Binder Design Against an SSB Domain Protein: A Worked Sequence of Replacements

The target is an SSB domain-containing protein from Cucujiformia; the chain shown may be one domain of it.

Target sequence: MLRNLKPLRLIRQSSSTSTNEHETPKIEKTINSVQLLGRVGGDPQRKGSEEHPMVTFSLATHTNYRYESGQFLQRTEWHRVICFKPGLRETIMNFLKKGQRVHVSGRITYGEITGEDGKTKTTTAITADDIIFFQSTTQ

Starting binder sequence: QNYDKEKIREGLRELYDDAEDYAVYLSAGPDVNVQDYINDFKRNLRRIEKKYGKYIGRFLRNVMKRLDKVKSRDEFKKFLSELQEEVEELLSQ

Structure prediction before any mutation:
């Protein structure tokens, strides 16, 4: 029956530790949260294995720039969205369509591949936890 | 000019995007048999061939032959990286 709690040092307290054998390891709190509002670039695709399926789609957002010359430029950024969550995967496959406006909440995740020289190449995706549809697909 | 060239680019972009999807999947899905991912990527290649085979079919057949030789997770990661580099080069033309 031992608990191994280490106090959080960020606040510089001299605090007593609890002694309890069910104590979990000290876990530092972090946040990985992304929200995107944009338009779907193409119909979603089901990929992966039967046991570990995923659903993917692209989402476009815009950034507007105004230069000192008076020139205006709009840049479109394409985000890879991947969904592993079972209920949400089926909702996406059944209702999401190209061009639809959606809000995606989730987390940024990374993929890793190995190049010719053994050097690691990194790619990114937004792993979706929730999607809000702005069109009539939910009516 | 120009409808064929656009269709070539569309097919290559889909292939690039598929490779990125699987790179993320390999990192985020720890306990899956890599052969299942390889088989599913082969299905995606066939899907792209149905849509774009007229334009990039020779390239896709070459990619499929190389994929048939891939057996391990490390080999698949290398395959995906090489595929993306080839596609980037083709798109730069």
């Amino acid at each position: 029956m031992l608990r191994n709690l280490k106090p959080l040092r960020l606040i510089r307290q001299s605090s007593s530790t609890s002694t309890n054998e069910h104590e979990t390891p000290k876990i530092e709190k972090t946040i990985n949260s992304v929200q995107l509002l944009g338009r779907v670039g193409g119909d979603p695709q089901r990929k992966g294995s039967e046991e570990h399926p995923m659903v993917t789609f692209s989402l476009a957002t815009h950034t507007n720039y105004r230069y000192e010359s008076g020139q205006f430029l709009q840049r479109t950024e394409w985000h890879r969205v991947i969904c592993f969550k079972p209920g949400l995967r089926e909702t996406i496959m059944n209702f999401l369509k190209k061009g639809q406006r959606v809000h995606v909440s989730g987390r940024i995740t990374y993929g890793e591949i190995t190049g010719e020289d053994g050097k690691t190449k990194t790619t990114t995706a937004i792993t979706a936890d929730d999607i809000i549809f702005f069109q009539s697909t939910t009516q | 000019q120009n409808y064929d060239k656009e269709k070539i680019r569309e097919g290559l972009r889909e292939l690039y995007d598929d490779a990125e999807d699987y790179a993320v999947y390999l990192s985020a899905g720890p306990d899956v048999n890599v052969q299942d991912y390889i088989n599913d990527f082969k299905r995606n290649l066939r899907r792209i061939e149905k849509k774009y085979g007229k334009y990039i079919g020779r390239f896709l057949r070459n990619v499929m032959k190389r994929l048939d030789k891939v057996k391990s997770r490390d080999e698949f990661k290398k395959f995906l990286s090489e595929l993306q580099e080839e596609v980037e080069e083709l798109l730069s033309q």

All structures here are computer models, and every change in binding is a computed prediction that no experiment has tested.

1. The first replacement is A23R, in helix 1 of the binder. In the template, here the starting design, Ala23 is a small side chain packed against Gly111 and Ile113 of the target. Arginine is much longer and carries a positive charge. The variant is expected to be a weaker binder, so the template keeps Ala23. Arg23 has no reliably modelled position, so its contacts cannot be read. A likely reason is size: a long side chain is hard to fit where alanine sits close to the target.

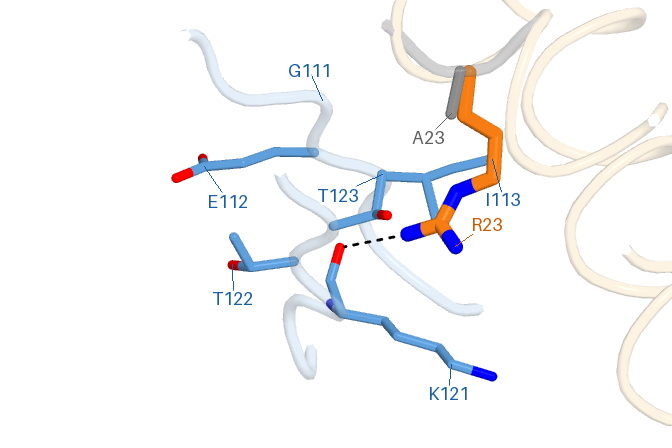
Close-up of A23R, with the old side chain in gray, the new one in orange and target residues, including Gly111 and Ile113, in blue. The close-ups each come from a single predicted structure, whose polar contacts are dashed; some don't hold up in repeat predictions, and the text doesn't count them.

2. Two replacements come together: S27T, near the end of helix 1, and N44H, in helix 2. The side chain of Ser27 hydrogen-bonds to the backbone of the target's Glu112, while Asn44 makes only slight contact with Lys47. The pair is expected to enhance affinity, and both replacements enter the template. Thr27 keeps the hydrogen bond and adds packing on Tyr110 and Gly111. His44 packs on Lys47 and hydrogen-bonds to the backbone of Arg46. Both new side chains offer more surface while staying polar, which may explain the gain, though the two effects cannot be separated.

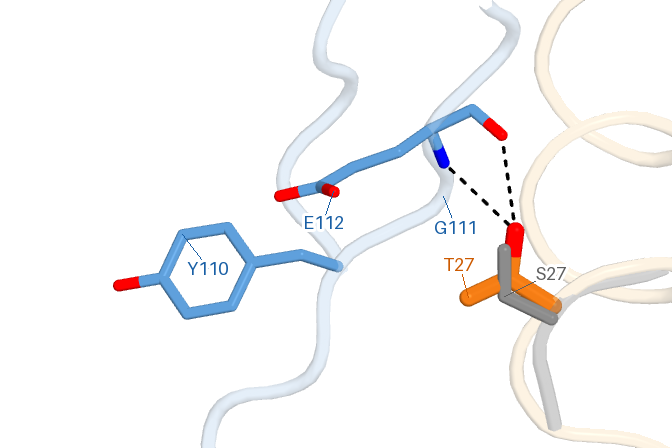
Close-up of S27T, with Tyr110, Gly111 and Glu112 of the target.

3. G29A adds a single methyl group in the loop after helix 1. Gly29 lies at the edge of the interface, with only a marginal contact to the target's Phe84. The variant ranks about level with the template, which stays unchanged. Ala29 makes no lasting contact with the target, and the neighboring Pro30 of the binder loses its packing on His52. So small a change at the margin plausibly has little to act on.

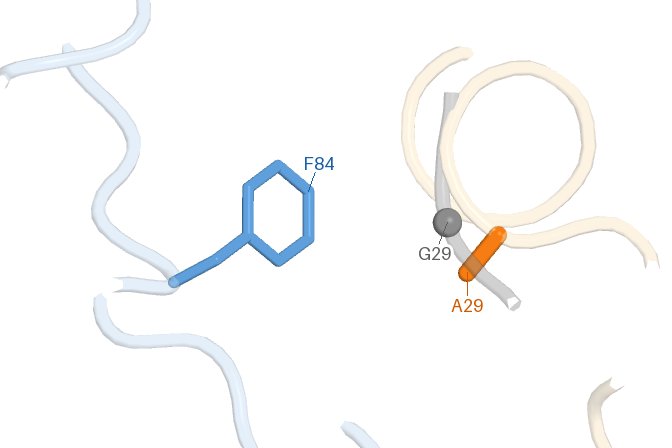
Close-up of G29A, with Phe84 of the target.

4. D21F and V24H are tried together, both in helix 1. Asp21 forms salt bridges with Lys47 and Arg80 of the target and packs on Lys47 and Thr56. Val24 packs on Gly111, Thr123 and Ala125. The double variant ranks lower, and neither replacement is kept. This happens despite new contacts: Phe21 packs on Lys47, Met54, Thr56 and Ile82, and His24 hydrogen-bonds to Thr123 and to the backbone of Gly111. However, the binder's Tyr25 loses its hydrogen bonds to the backbones of Ser49 and His52. Phenylalanine also cannot pair with the two positive charges, a probable cost, though the pair does not show which replacement matters more.

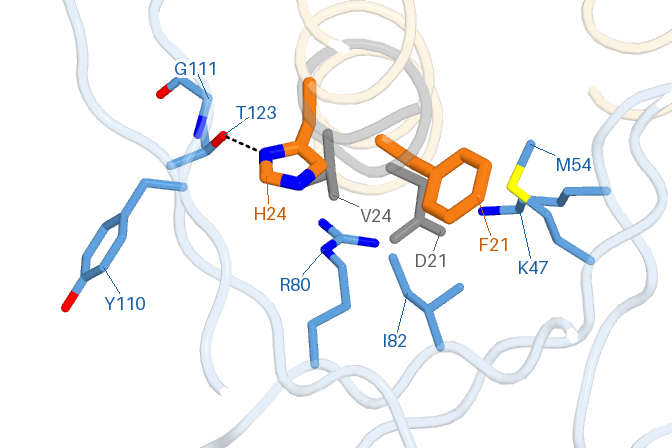
Close-up of V24H and D21F, with target residues including Lys47, Arg80, Gly111 and Thr123.

5. Y22N is a single replacement in helix 1. Tyr22 packs its aromatic ring on Lys47 and Gly48 of the target, and its side chain hydrogen-bonds to the backbone of Gly48. Asparagine is polar too, but much smaller and without a ring. The variant is expected to be a far weaker binder, and Tyr22 stays in the template. No dependable position is modelled for Asn22. The likeliest loss is the broad aromatic surface, which asparagine cannot replace.

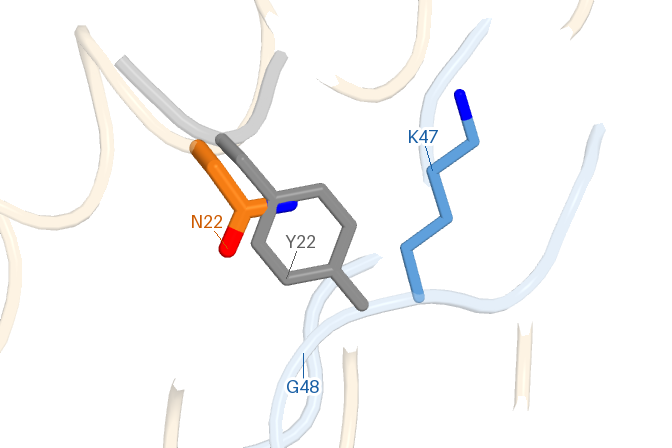
Close-up of Y22N, with Lys47 and Gly48 of the target.

6. The same position is changed again, now with a neighbor: D18F and Y22S, both in helix 1. Asp18 forms a salt bridge with the target's Lys47, and Tyr22 makes the contacts described in step 5. The double variant is expected to bind about as well as the template, which is left as it was. Phe18 packs on Lys47, whereas Ser22 has no stable contact with the target, and the binder's Asp21 loses its packing on Thr56. Perhaps the new aromatic ring on Lys47 offsets the lost one, but the pair cannot confirm this.

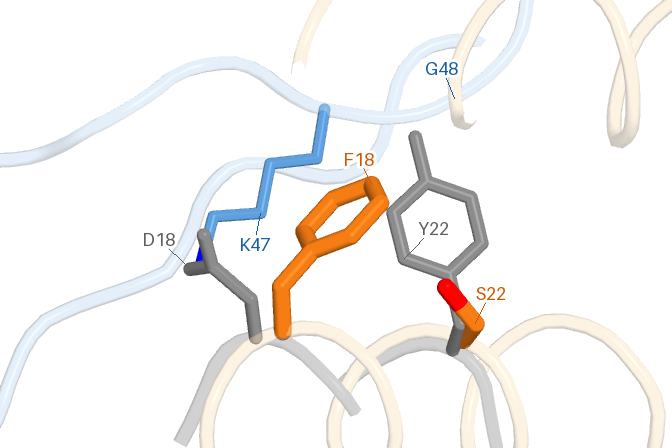
Close-up of D18F and Y22S, with Lys47 and Gly48 of the target.

7. E85Q, in helix 3, removes a negative charge and changes little else. Glu85 packs on the target's Lys121 but also sits near Asp117, which carries the same charge as it does. The variant is expected to reduce affinity, and Glu85 remains. Gln85 makes only a faint contact with Glu116. Elsewhere, the binder's Lys78 loses its salt bridge with Glu116, while Ser81 gains a hydrogen bond to the backbone of Thr114. One plausible reading is that attraction to Lys121 outweighs the nearby repulsion, so a neutral side chain gives up more than it relieves.

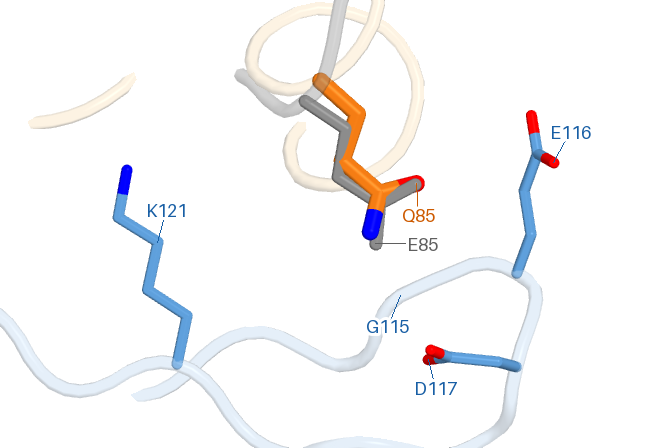
Close-up of E85Q, with Gly115, Glu116, Asp117 and Lys121 of the target.

8. D21P and D36E are tried together. Asp21, in helix 1, has its salt bridges to the target's Lys47 and Arg80; Asp36, in helix 2, packs on Ser49. The double variant ranks far lower, and the template does not change. Neither new residue has a trustworthy modelled position, so there are no contacts to compare. Proline is well known to disrupt helices, and it also lacks the charge of aspartate, so D21P is the likelier source of trouble, although D36E is not tested alone.

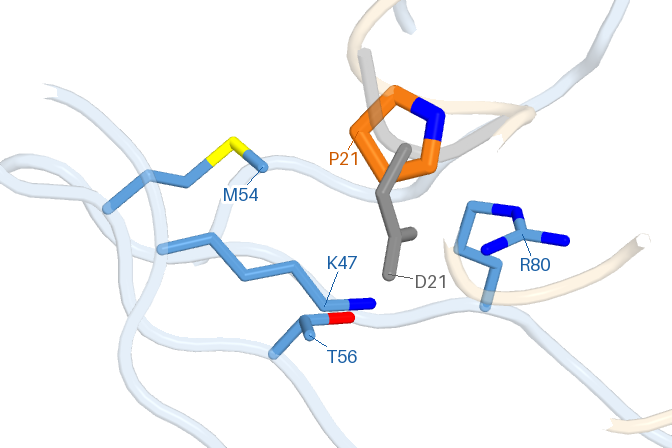
Close-up of D21P, with the variant laid onto the earlier design's pose and Lys47, Met54, Thr56 and Arg80 of the target drawn.

9. D17F is a single replacement in helix 1. Asp17 forms a salt bridge with the target's Arg80, and its backbone also hydrogen-bonds to that residue. The variant is expected to be a stronger binder, and Phe17 joins the template. Both of those bonds disappear, as does the salt bridge between the binder's Glu20 and Arg80. In their place Phe17 packs on Arg80, and Asp21 gains packing on Ile82. An aromatic ring can lie favorably against arginine's long, charged side chain, which may compensate for the lost pairing.

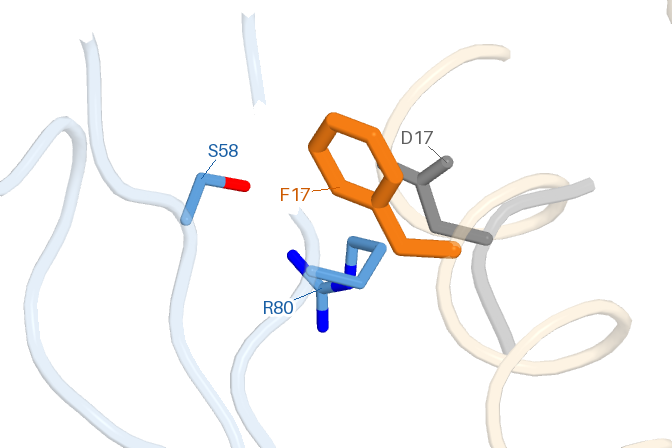
Close-up of D17F, with Ser58 and Arg80 of the target.

10. D21M, in helix 1, is paired with Q84V, in helix 3. Asp21 now packs on Lys47, Thr56 and Ile82 of the target, hydrogen-bonds to Thr56, and keeps salt bridges with Lys47 and Arg80. Gln84 only grazes Ile113 and Lys121. The pair is expected to reduce affinity greatly, and neither replacement is adopted. Met21 still packs on Thr56, Arg80 and Ile82, and Val84 packs on Ile113. Greasy contact is therefore present, but methionine has no charge to offer Lys47 and Arg80, a probable part of the loss.

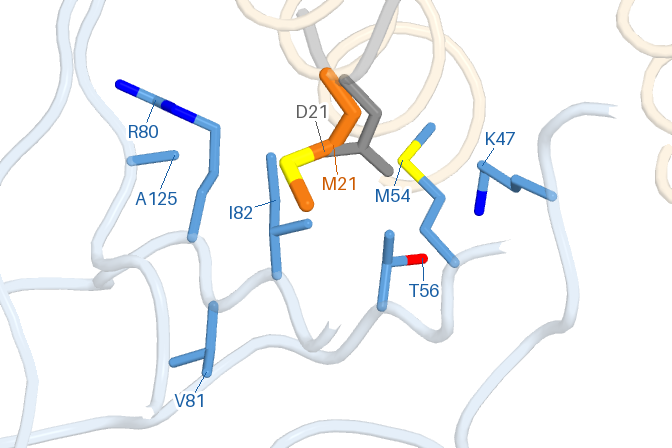
Close-up of D21M, with target residues including Lys47, Thr56, Arg80 and Ile82.

11. E6R, in helix 1, and F41I, in helix 2, are tried together. Neither Glu6 nor Phe41 has a lasting contact with the target. The double variant ranks higher, and both replacements are carried forward. Arg6 and Ile41 do not touch the target either. Around them, the binder's Glu14 gains a hydrogen bond to Gln45 and Ser81 one to the backbone of Thr114, while Arg43 loses its bond to the backbone of Arg46. These mixed shifts do not explain the improvement.

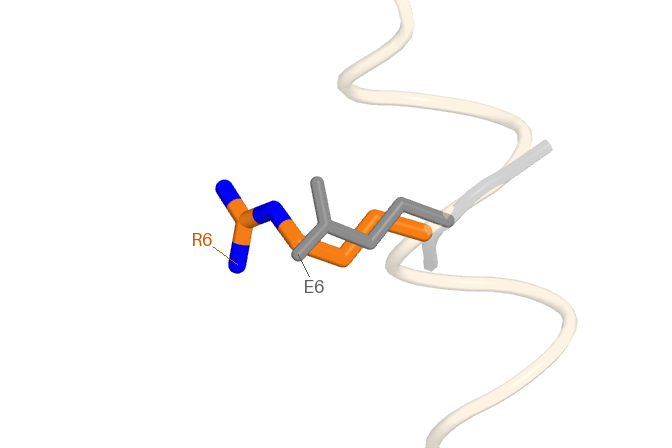
Close-up of E6R, with no target residue close enough to be drawn.

12. E20T, in helix 1, comes with D36V, in helix 2. Glu20 has only slight contact with Arg80 and Thr123 of the target since step 9, and Asp36 is similarly marginal beside Ser49. The pair is expected to enhance affinity, and both replacements enter the template. Thr20 packs on Arg80 and Thr123 and hydrogen-bonds to Thr123; Val36 remains marginal. The binder's Arg13 and Phe17 also gain packing on Trp78. A short polar side chain seems to suit the spot beside Thr123, though D36V may contribute as well.

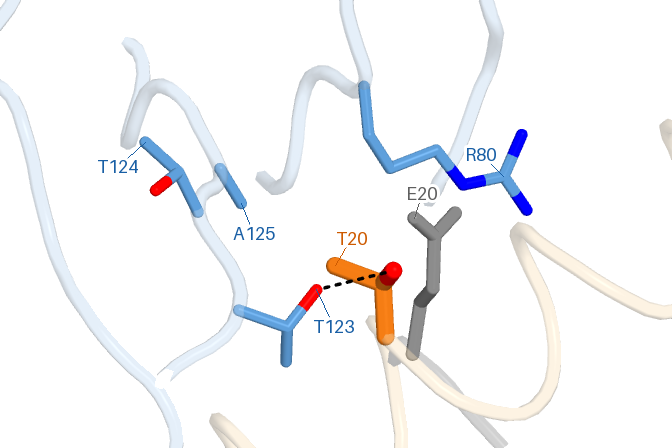
Close-up of E20T, with Arg80, Thr123, Thr124 and Ala125 of the target.

13. Y22R, in helix 1, is combined with E85I, in helix 3. Tyr22 packs on Lys47 and Met54 of the target. Glu85 forms a salt bridge with Lys121, though it also lies near the like-charged Glu116. The double variant is expected to be a far weaker binder, and the template retains Tyr22 and Glu85. Arg22 still packs on Lys47 but brings a second positive charge close to it, and Ile85 scarcely reaches Lys121. Both ends thus lose favorable chemistry, with repulsion at one and a missing charge pair at the other, and their shares cannot be told apart.

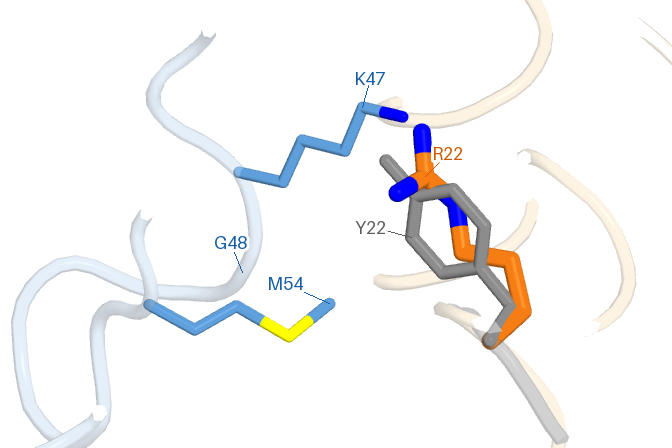
Close-up of Y22R, with Lys47, Gly48 and Met54 of the target.

14. E86D shortens an acidic side chain in helix 3 by one carbon and keeps its charge. Glu86 has no stable contact with the target. The variant ranks higher, and Asp86 becomes part of the template. It makes no contact with the target either. Elsewhere, the binder's Asp18 gains a salt bridge with Arg80, and Arg47 packs on Gln45 while coming near the like-charged Lys47 of the target. Nothing in these contacts shows how so distant a change would help.

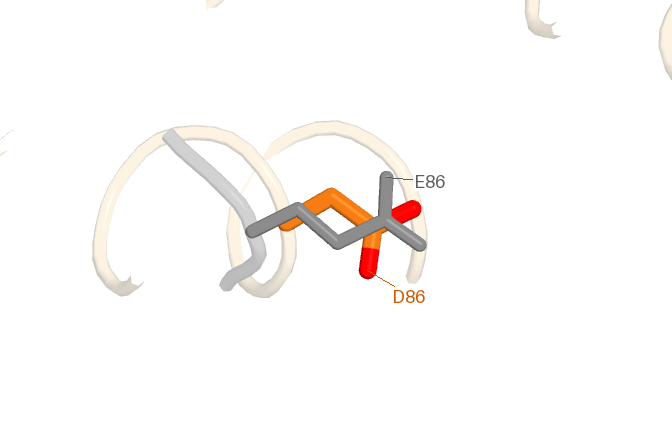
Close-up of E86D, with no target residue close enough to be drawn.

15. D18W and Y25Q are tried together in helix 1. Asp18 forms salt bridges with Lys47 and Arg80 of the target. Tyr25 packs on Gly48, His52, Met54 and Phe84, and its side chain hydrogen-bonds to Ser49 and to the backbones of Ser49 and His52. The double variant is expected to reduce affinity by a large margin, and the template is untouched. Neither new side chain has a dependable modelled position. Tryptophan lacks the negative charge, and glutamine lacks the ring, so either could be responsible.

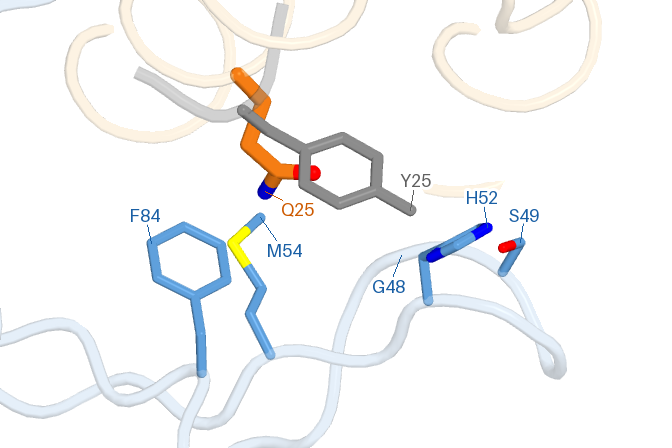
Close-up of Y25Q, with the variant laid onto the earlier design's pose and Gly48, Ser49, His52, Met54 and Phe84 of the target drawn.

16. F17L, in helix 1, is paired with R43Y, in helix 2. Phe17 now packs on Ser58, Trp78, His79 and Arg80 of the target, while Arg43 is only marginally in touch with Arg46. The pair ranks lower, and Phe17 and Arg43 stay. Leu17 keeps only the packing on Arg80, and Tyr43 has no lasting contact. The binder's Asp18 also loses its salt bridge with Arg80. Leucine is smaller and has no aromatic ring, which probably accounts for the narrower contact at position 17.

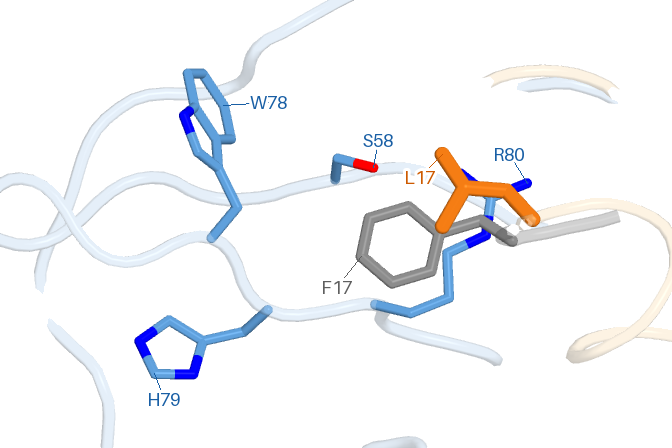
Close-up of F17L, with Ser58, Trp78, His79 and Arg80 of the target.

17. A23S and V24I each add a little bulk at neighboring positions in helix 1. Ala23 packs on the target's Gly111, and Val24 packs on Ile82 and Phe84. The double variant is expected to be a far weaker binder, and neither replacement is kept. Ser23 still packs on Gly111, and Ile24 even extends its packing to Tyr110, Thr124 and Ala125. Yet Arg13 and Phe17 of the binder lose their packing on Trp78, and Phe17 also leaves His79. Perhaps the added bulk shifts the helix slightly, trading contacts at one end for contacts at the other.

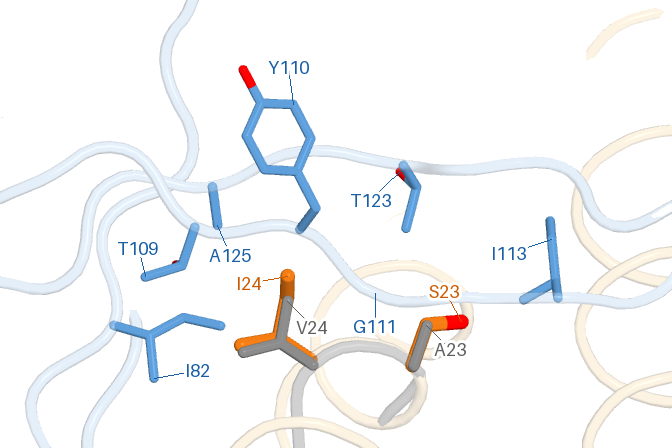
Close-up of V24I and A23S, with target residues including Ile82, Tyr110, Gly111 and Ala125.

18. T20V and A23M are tried together in helix 1. Thr20 packs on Arg80 and Thr123 of the target and hydrogen-bonds to Thr123, while Ala23 packs on Gly111. The pair ranks far lower, and the template is unchanged. Val20 packs only on Arg80 and cannot make the side-chain hydrogen bond. Met23 reaches Ile113 and Thr123, but Phe17 loses Trp78 and His79, and Asp18 loses its salt bridge with Arg80. Lost polarity at 20 and excess size at 23 are both plausible causes.

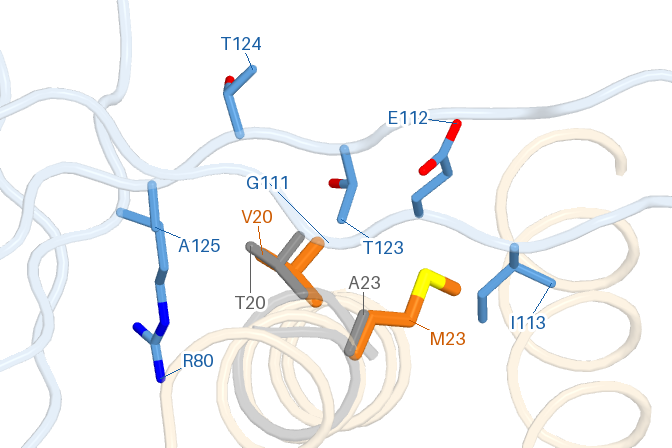
Close-up of T20V and A23M, with target residues including Arg80, Gly111, Ile113 and Thr123.

The best design overall is the template that emerges from step 14. It carries E6R, D17F, E20T, S27T, D36V, F41I, N44H and E86D, and is expected to be a far stronger binder than the starting design.

Final binder sequence: QNYDKRKIREGLRELYFDATDYAVYLTAGPDVNVQVYINDIKRHLRRIEKKYGKYIGRFLRNVMKRLDKVKSRDEFKKFLSELQEDVEELLSQ

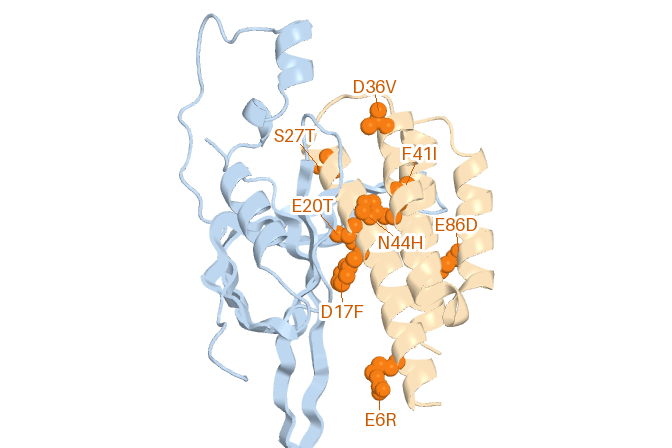
The whole final complex, with the target in pale blue, the binder in pale orange and the side chains that differ from the start as orange spheres.

What does this target want from a binder? The predictions favor a first helix that carries most of the interface, with different chemistry along its length. Position 17 favors an aromatic ring against Trp78, His79 and Arg80 of the target: phenylalanine outranks aspartate on its own, and leucine does worse in a pair. Position 21 favors aspartate, facing Lys47 and Arg80; phenylalanine, methionine and proline all accompany losses, though always beside a second replacement. Aspartate at 18 makes similar charge pairs, but the evidence for needing it is mixed.

Position 22 favors tyrosine over asparagine, while serine is tolerated alongside D18F. Tyrosine at 25 makes many contacts, though it is tested only in a pair. Position 23, close to Gly111, favors small alanine: arginine alone is worse, and serine and methionine fare badly in pairs. Valine at 24 also outranks histidine and isoleucine, again only in pairs. Threonine looks suitable at 20 and 27, where it combines packing with a hydrogen bond.

Beyond that helix, histidine at 44 may help near Arg46 and Lys47, and glutamate at 85 is favored near Lys121. The main things to avoid are extra positive charge near Lys47, loss of the acidic groups that face the target's lysines and arginine, and bulk where the helix lies close to Gly111. New contacts alone are a poor guide, since several lower-ranked variants gain them. The benefits seen with E6R plus F41I, and with E86D, remain unexplained by contacts and are best not turned into rules.